The target is a PKD domain-containing protein from Nocardioides.

Target sequence: MGGACGRVVACTTRSGSRGVLHDVTVDGEAAGRQCIGDEEASDAAVVTPGLVQRAMRRLAWPASPLTVQPPDGLTLVNFDTNFYTTGTEPVTRAVTLLGQQITIEATPIEYAWHFGDGEVRRTAEAGAPYPDLRITHSYLRKDTYDVRLDTTYGGRFRVDNGPWQDIPGTVTITGTPQSLRAIEARPTLVGY

Starting minibinder sequence: MTEWDKEQAEKVLRNAGIDPDKLTEEEKDEFAAELIELLFVRKFKSLEFKLGGKKWRFEFLDD

This is the structural model for those sequences.
């Protein structure tokens, strides 16, 4: 048990039962308080996967960076435009729940590539930069398209230095759209 | 030079009305190399190239 300097503040849970406010921290920063019922807190010297799932869903996880090739927001009509992300590594965050330090590790498990023309492709792979293209899409008309990458994370957690446990469910992070302009190449005869 | 590079270059030529079946392999390979360099390294500008005994200027138009 940490230092004894805080006040015990009574609260009422959503179900109407008696509880106490518990401090919450995220990545070492104070993040307010959560009302935890006396019965749940008494048993929860044990952090459950369900409690961690609720915490994971409230945390902000990074959007995966989307790289489009050719670069600089331009492509050609009827040209295989390449898409990839470097956002492939697990991300960890430290959370304090019920006075215990929880490490949550979120891992990308699915990418949804929104090509902006109504087409969407879902993959487990993150693509690759030229020349090893994996995720390509061809635009058939001159237009400006809003492309984006959405990432679905699965998670696991551990309490202090304990064993890793799976977090039920997933969380999906919507990427910021990028503008992609499809243009045409036009030849002109200029000599012989 | 990858097979993908050659395929994309042929698409660009066909979309421009230039029949790649009437070009030498050397012409197609040189065009493919320069086109990929232009698209992936430099901004879309113009490209001039001698193809099939004629000199062509390719412009990338955004209108």
């Amino acid at each position: 048990m940490g230092g004894a300097c805080g006040r015990v503040v009574a609260c009422t849970t959503r179900s109407g039962s008696r509880g106490v406010l518990h401090d919450v921290t995220v990545d070492g920063e104070a993040a307010g308080r959560q009302c935890i019922g006396d019965e749940e807190a008494s048993d929860a010297a044990v952090v459950t996967p369900g409690l961690v799932q609720r915490a994971m869903r409230r945390l902000a996880w990074p959007a995966s960076p989307l790289t489009v090739q050719p670069p600089d927001g331009l492509t050609l009509v009827n040209f295989d435009t390449n898409f990839y992300t470097t956002g492939t590594e697990p991300v960890t965050r430290a959370v304090t729940l019920l006075g215990q330090q929880i490490t949550i590790e979120a891992t990308p498990i699915e990418y949804a590539w929104h090509f902006g023309d109504g087409e969407v492709r879902r993959t487990a792979e993150a693509g690759a930069p030229y020349p090893d293209l994996r995720i390509t899409h061809s635009y058939l008309r001159k237009d400006t398209y809003d492309v984006r990458l959405d990432t679905t994370y699965g998670g696991r957690f551990r309490v202090d230095n304990g064993p890793w446990q799976d977090i039920p469910g997933t969380v999906t992070i919507t990427g910021t759209p990028q503008s992609l302009r499809a243009i045409e190449a036009r030849p002109t005869l200029v000599g012989y | 030079m990858t097979e993908w590079d050659k395929e994309q270059a042929e698409k660009v030529l066909r979309n421009a009305g230039i029949d790649p079946d009437k070009l030498t392999e050397e012409e197609k390979d040189e065009f493919a190399a320069e086109l990929i360099e232009l698209l992936f390294v430099r901004k879309f500008k113009s490209l001039e190239f001698k193809l099939g005994g004629k000199k062509w200027r390719f412009e990338f138009l955004d209108d």

All the structures and binding effects described here come from computer prediction, not from laboratory measurement.

Round 1. What happens when the starting binder, our first template, takes the mutations Lys43 to Tyr and Arg57 to Lys?

Prediction: The design ranks lower and cannot be placed reliably on the target. In the template, loop residue Lys43 only grazes target Asp72, while Arg57 pairs its backbone with target Thr188 and rests against Val190. Without a dependable structure, neither mutation can be singled out.

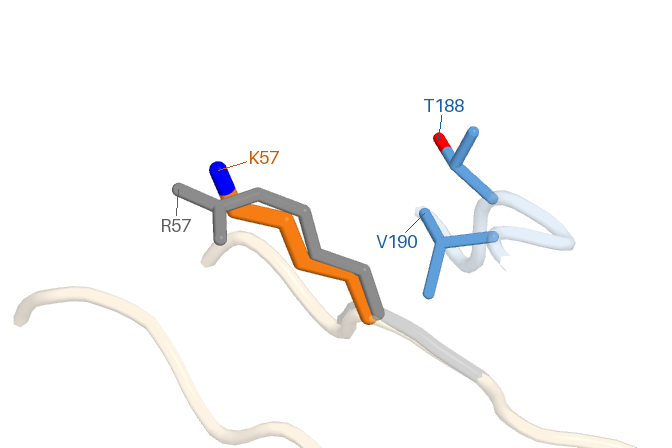
Arg57 to Lys beside target Thr188 and Val190, with the old side chain gray, the new one orange and target residues blue. Throughout, dashed lines are the polar contacts of just the one model drawn; the description keeps to bonds found in a majority of the models.

Round 2. How does the binder's first helix respond to Trp4 to Thr and Gln8 to Asn?

Prediction: The pair is expected to reduce affinity. Trp4 covers target Phe79, Asp80, Tyr130 and Leu133, a patch that small threonine hardly reaches. Asn8 keeps the hydrogen bond to Asp80's backbone but loses the one to its side chain. Both replacements may be too short.

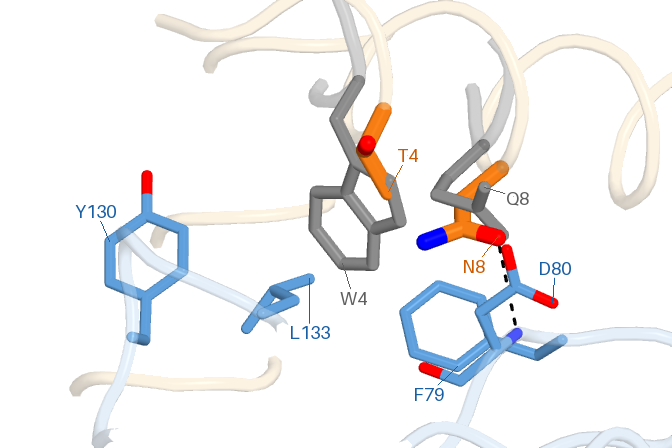
Trp4 to Thr and Gln8 to Asn near target Phe79, Asp80, Tyr130 and Leu133.

Round 3. What follows from Lys54 to Arg in the binder's second strand and Phe60 to Met in the loop beyond it?

Prediction: The ranking is about level, and the template stays. Arg54 lies against target Leu189 and Tyr192 as lysine does. Met60 exchanges target Leu76 and Ala185 for Ile183, plausibly an even hydrophobic trade.

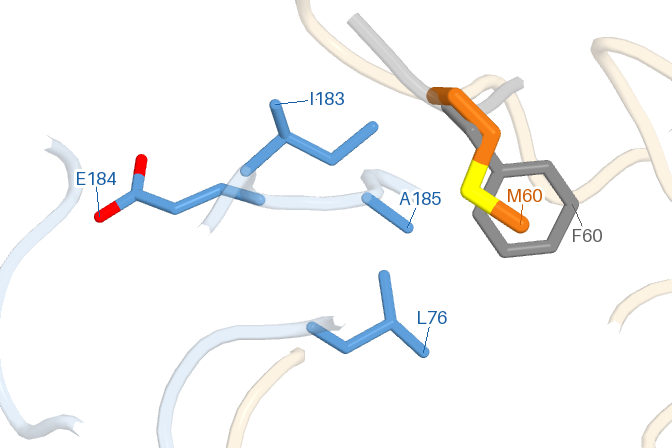
Phe60 to Met among target Leu76, Ile183 and Ala185.

Round 4. What do Phe40 to Tyr, in the second helix, and Lys55 to Arg, in the second strand, do?

Prediction: This variant is predicted to bind worse. Tyr40 adds a hydrogen bond to target Asp80's backbone and packs against Phe79, but binder Trp4 loses its Asp80 bond and its Phe79 contact. Arg55 preserves the existing contacts. The new hydroxyl may compete with the first helix for this patch.

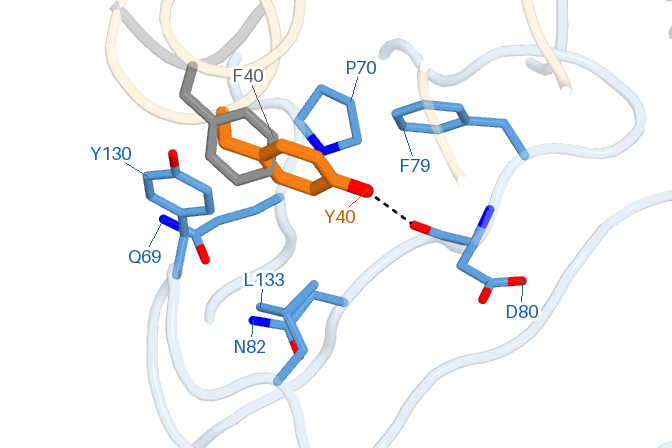
Phe40 to Tyr near target Gln69, Phe79, Asp80 and Tyr130.

Round 5. How does the binder fare with Gln8 to Ser and Phe60 to Tyr?

Prediction: It ranks lower, with no trustworthy bound arrangement. Serine may fall short of target Asp80, which Gln8 hydrogen-bonds, and tyrosine adds a polar group where Phe60 meets target Leu76 and Ala185. Either could matter.

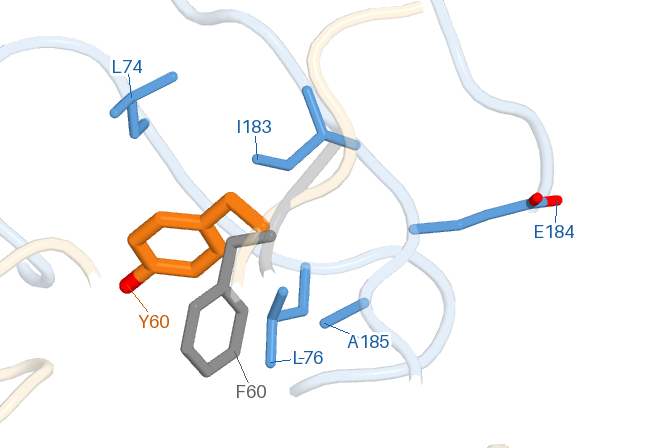
Phe60 to Tyr near target Leu76, Ile183 and Ala185.

Round 6. What comes of Asn15 to Gln in the first helix and Phe58 to Gln in the second strand?

Prediction: Affinity is expected to fall. Gln15 reaches the backbone of target Val77 and Ala185, and Gln58 bonds to that of Arg186. However, the ring against target Pro187 is gone, and binder Glu59 loses its backbone pairing with Arg186. The new bonds apparently do not compensate.

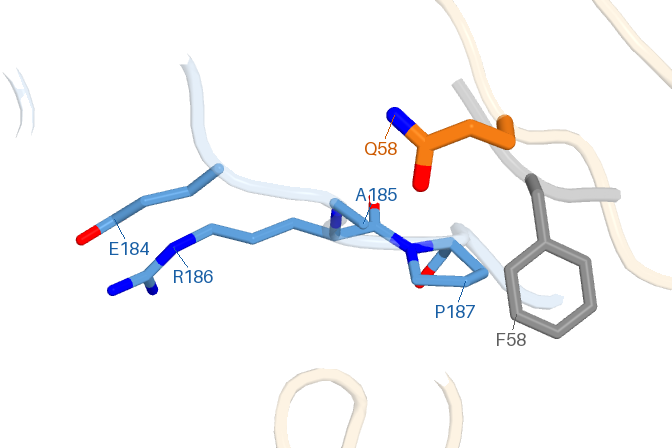
Phe58 to Gln beside target Ala185, Arg186 and Pro187.

Round 7. What is the effect of Phe44 to Trp, in a loop, together with Lys55 to Leu?

Prediction: The design is predicted to bind better and becomes the template. Trp44 meets the same target residues as phenylalanine: Pro70, Leu74, Thr75, Leu76 and Ile183. Leu55 retains the backbone pairing with target Val190 and Gly191. A larger ring and a nonpolar strand residue may suit these surfaces, though the unchanged partners leave the cause open.

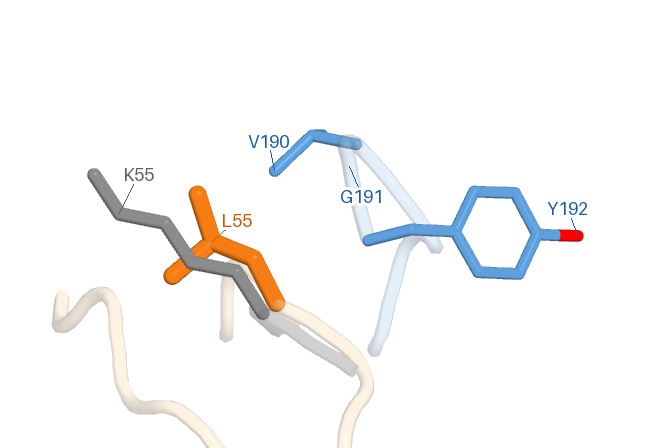
Lys55 to Leu beside target Val190 and Gly191.

Round 8. Where do Lys11 to Arg, in the first helix, and Lys43 to Gly lead?

Prediction: They are expected to enhance affinity, and both enter the template. Arg11 keeps the salt bridge to target Asp80 and adds packing against Asn78. Gly43 has no lasting target contact but might let the loop relax. Binder Val12 and Phe40 also gain contact with target Phe79.

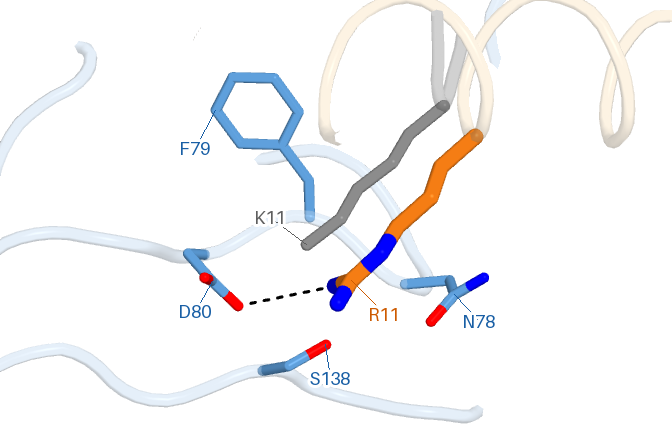
Lys11 to Arg near target Asn78 and Asp80.

Round 9. How does the first helix take Gln8 to Asn with Asn15 to Arg?

Prediction: The variant ranks lower. Arg15 gains a salt bridge to target Glu184 but gives up a hydrogen bond to Val77's backbone. Asn8 again misses the side chain of target Asp80, and binder Val12 and Phe40 leave Phe79. These losses seem to outweigh the new charge pair.

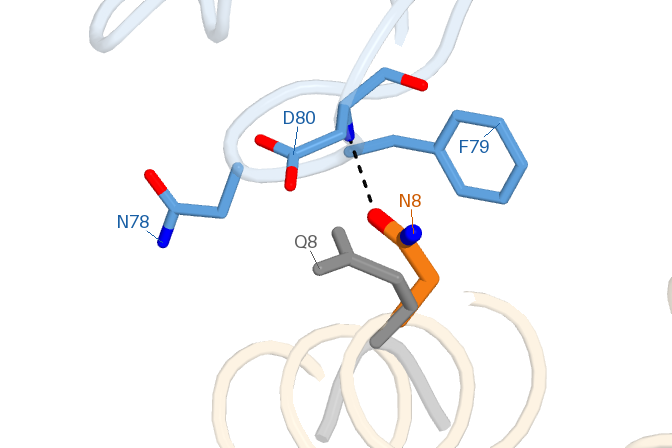
Gln8 to Asn beside target Phe79 and Asp80.

Round 10. And if Gln8 to Asn is paired with Arg11 to Lys?

Prediction: Binding is predicted to be worse. Lys11 still bridges to target Asp80 but no longer touches Asn78, and Asn8 bonds only to Asp80's backbone. The longer glutamine and arginine appear to fit better, although their contributions cannot be separated.

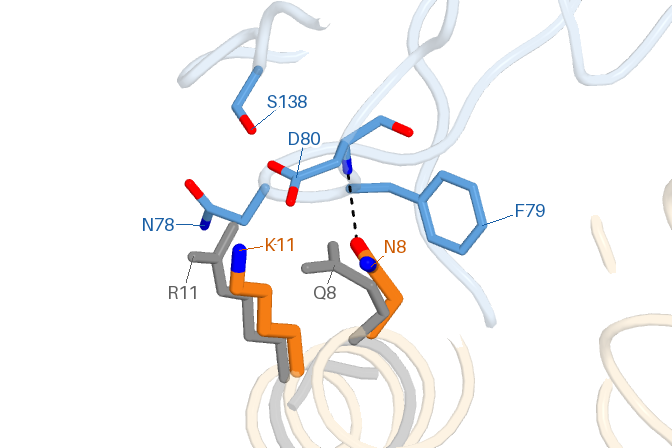
Gln8 to Asn and Arg11 to Lys near target Asn78, Phe79 and Asp80.

Round 11. What results from Val12 to Glu and Phe40 to Leu, one in each helix?

Prediction: The design ranks far lower. Both positions lose contact with target Phe79. Glu12 instead brings a charge against nonpolar target Leu76, while Leu40 retains Gln69, Pro70 and Tyr130. Weakened hydrophobic packing is a likely reason.

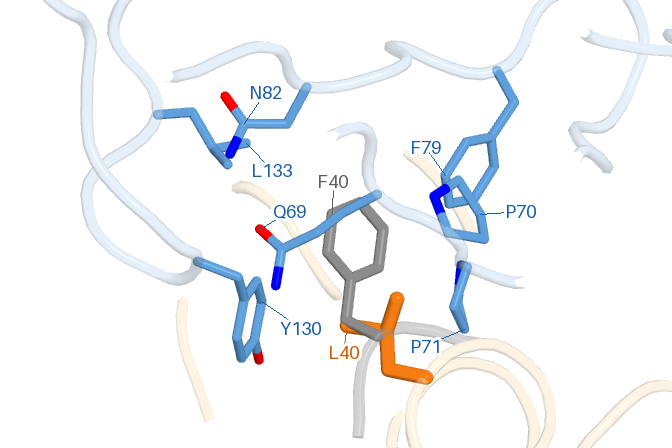
Phe40 to Leu among target Gln69, Pro70, Phe79 and Tyr130.

Round 12. What happens with Gln8 to Glu and Phe40 to Asp?

Prediction: Affinity is expected to drop sharply, and no reliable complex emerges. Judging from the template, Glu8 would face the like charge of target Asp80, and Asp40 would put a charge where a ring packs against target Pro70, Phe79 and Tyr130.

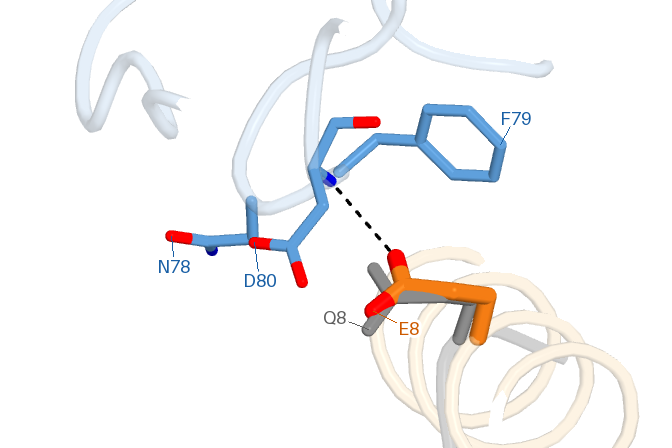
Gln8 to Glu near target Phe79 and Asp80.

Round 13. How do Ile36 to Phe, in the second helix, and Phe58 to Asp play out?

Prediction: The binder is predicted to bind much worse. Phe36 adds target Phe79 to the existing Tyr130 contact. Asp58, like glutamine earlier, bonds to target Arg186's backbone while binder Glu59 loses its pairing there. This recurrence suggests that a polar residue at position 58 disturbs the strand.

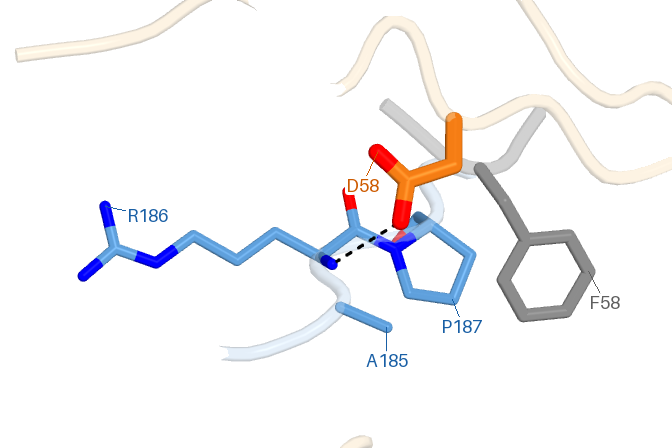
Phe58 to Asp beside target Ala185, Arg186 and Pro187.

Round 14. What do Trp4 to Tyr and Ala16 to Ser, both in the first helix, bring?

Prediction: The design ranks higher and is the new template. Tyr4 hydrogen-bonds to target Asp80's backbone rather than its side chain, and reaches Tyr130, which Trp4 no longer touches in the preceding template. Ser16 stays against target Pro187. Tyrosine's fit may explain the gain, despite binder Glu7 now lying near the like-charged Asp80.

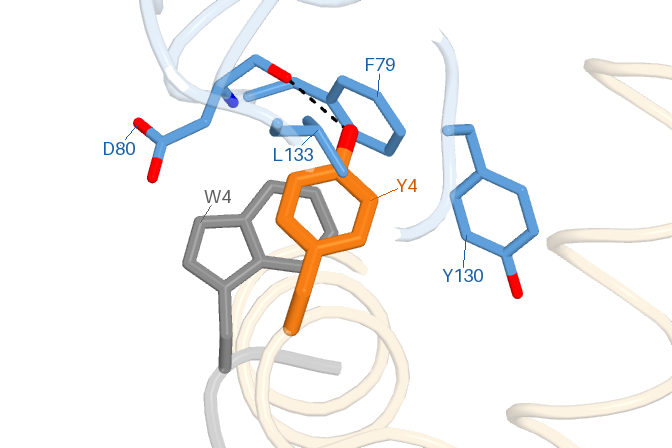
Trp4 to Tyr near target Asp80, Tyr130 and Leu133.

Round 15. What is the outcome of Gln8 to Lys with Phe40 to Leu?

Prediction: The variant ranks far lower, and its position on the target is uncertain. Lysine could complement target Asp80 but cannot reproduce glutamine's combination of hydrogen-bond donor and acceptor. Leu40 also features in round 11's steep decline, so losing the ring may contribute.

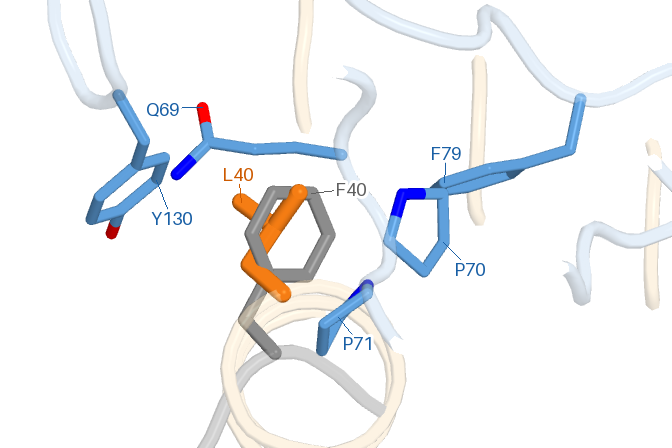
Phe40 to Leu near target Gln69, Pro70, Phe79 and Tyr130.

Round 16. How does the binder respond to Asp5 to Pro, in the first helix, and Leu55 to Met?

Prediction: The pair is expected to reduce affinity greatly. Pro5 lacks aspartate's hydrogen bond and packing with target Tyr130, and binder Tyr4 loses both Tyr130 and its bond to Asp80's backbone. Met55 keeps leucine's contacts, which points toward the helix mutation.

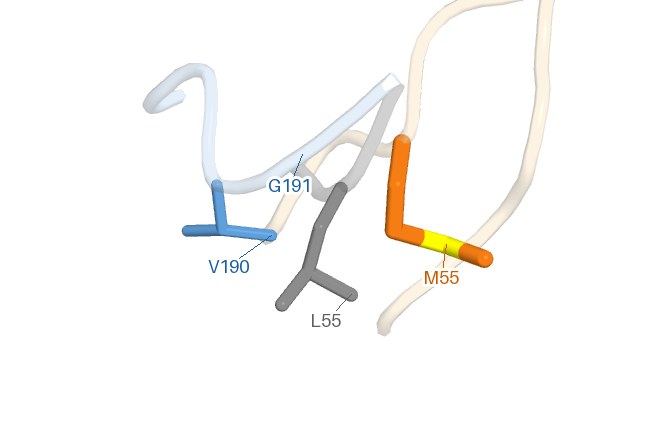
Leu55 to Met beside target Val190 and Gly191.

Round 17. What follows from Asp5 to Ser and, in the terminal loop, Leu61 to Ser?

Prediction: Modelled binding is much worse. Ser61 swaps packing against target Arg186 for a hydrogen bond. Ser5 makes no stable target contact, and binder Tyr4 again slips from target Tyr130, suggesting that Asp5 helps position its neighbor.

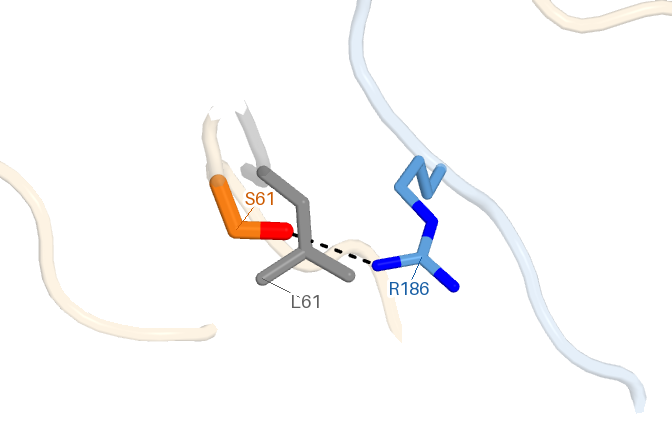
Leu61 to Ser beside target Arg186.

Round 18. What about Asp5 to Phe with Trp56 to Asn in the second strand?

Prediction: This design ranks lower. Phe5 packs against target Tyr130 and Leu133 but offers no hydrogen bond, and binder Tyr4 once more loses Tyr130. Asn56 touches only target Leu189, whereas tryptophan also covers Pro187 and Thr188. Both losses plausibly contribute.

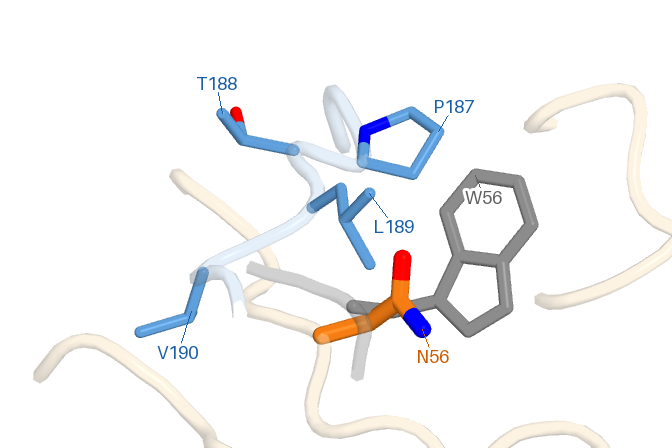
Trp56 to Asn beside target Pro187, Thr188 and Leu189.

The best design is the template from round 14, which carries Trp4 to Tyr, Lys11 to Arg, Ala16 to Ser, Lys43 to Gly, Phe44 to Trp and Lys55 to Leu. It ranks far above the start, and its interface is predicted with confidence.

Final sequence: MTEYDKEQAERVLRNSGIDPDKLTEEEKDEFAAELIELLFVRGWKSLEFKLGGKLWRFEFLDD

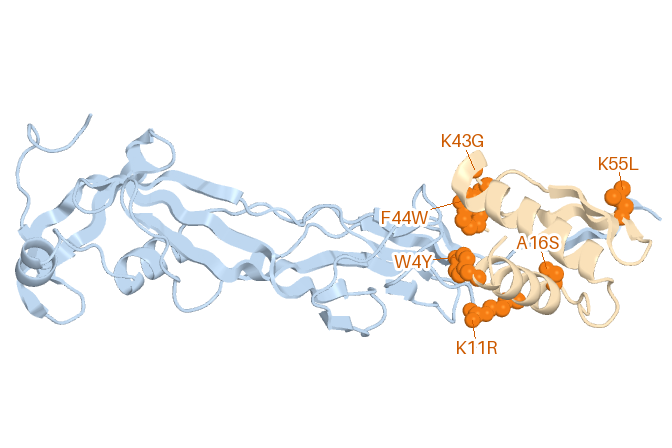
The final complex, with the target pale blue, the binder pale orange and side chains that differ from the start as orange spheres.

Since the mutations come in pairs, preferences at single positions remain inferences. Around target Asp80 and Tyr130, the predictions favor a binder helix offering a hydrogen-bonding ring at position 4, aspartate at 5, glutamine at 8 and arginine at 11. They favor nonpolar Val12 and Phe40 near target Phe79, and a large aromatic at 44 against target Pro70, Leu74, Leu76 and Ile183. Along target Arg186 to Gly191, they favor a backbone-paired strand with leucine at 55 and aromatics at 56 and 58.

The predictions argue against shortening side chains near target Asp80, giving up binder Asp5's bond to target Tyr130, or placing polar or charged groups at binder positions 12, 40, 56 and 58, even where these create new hydrogen bonds.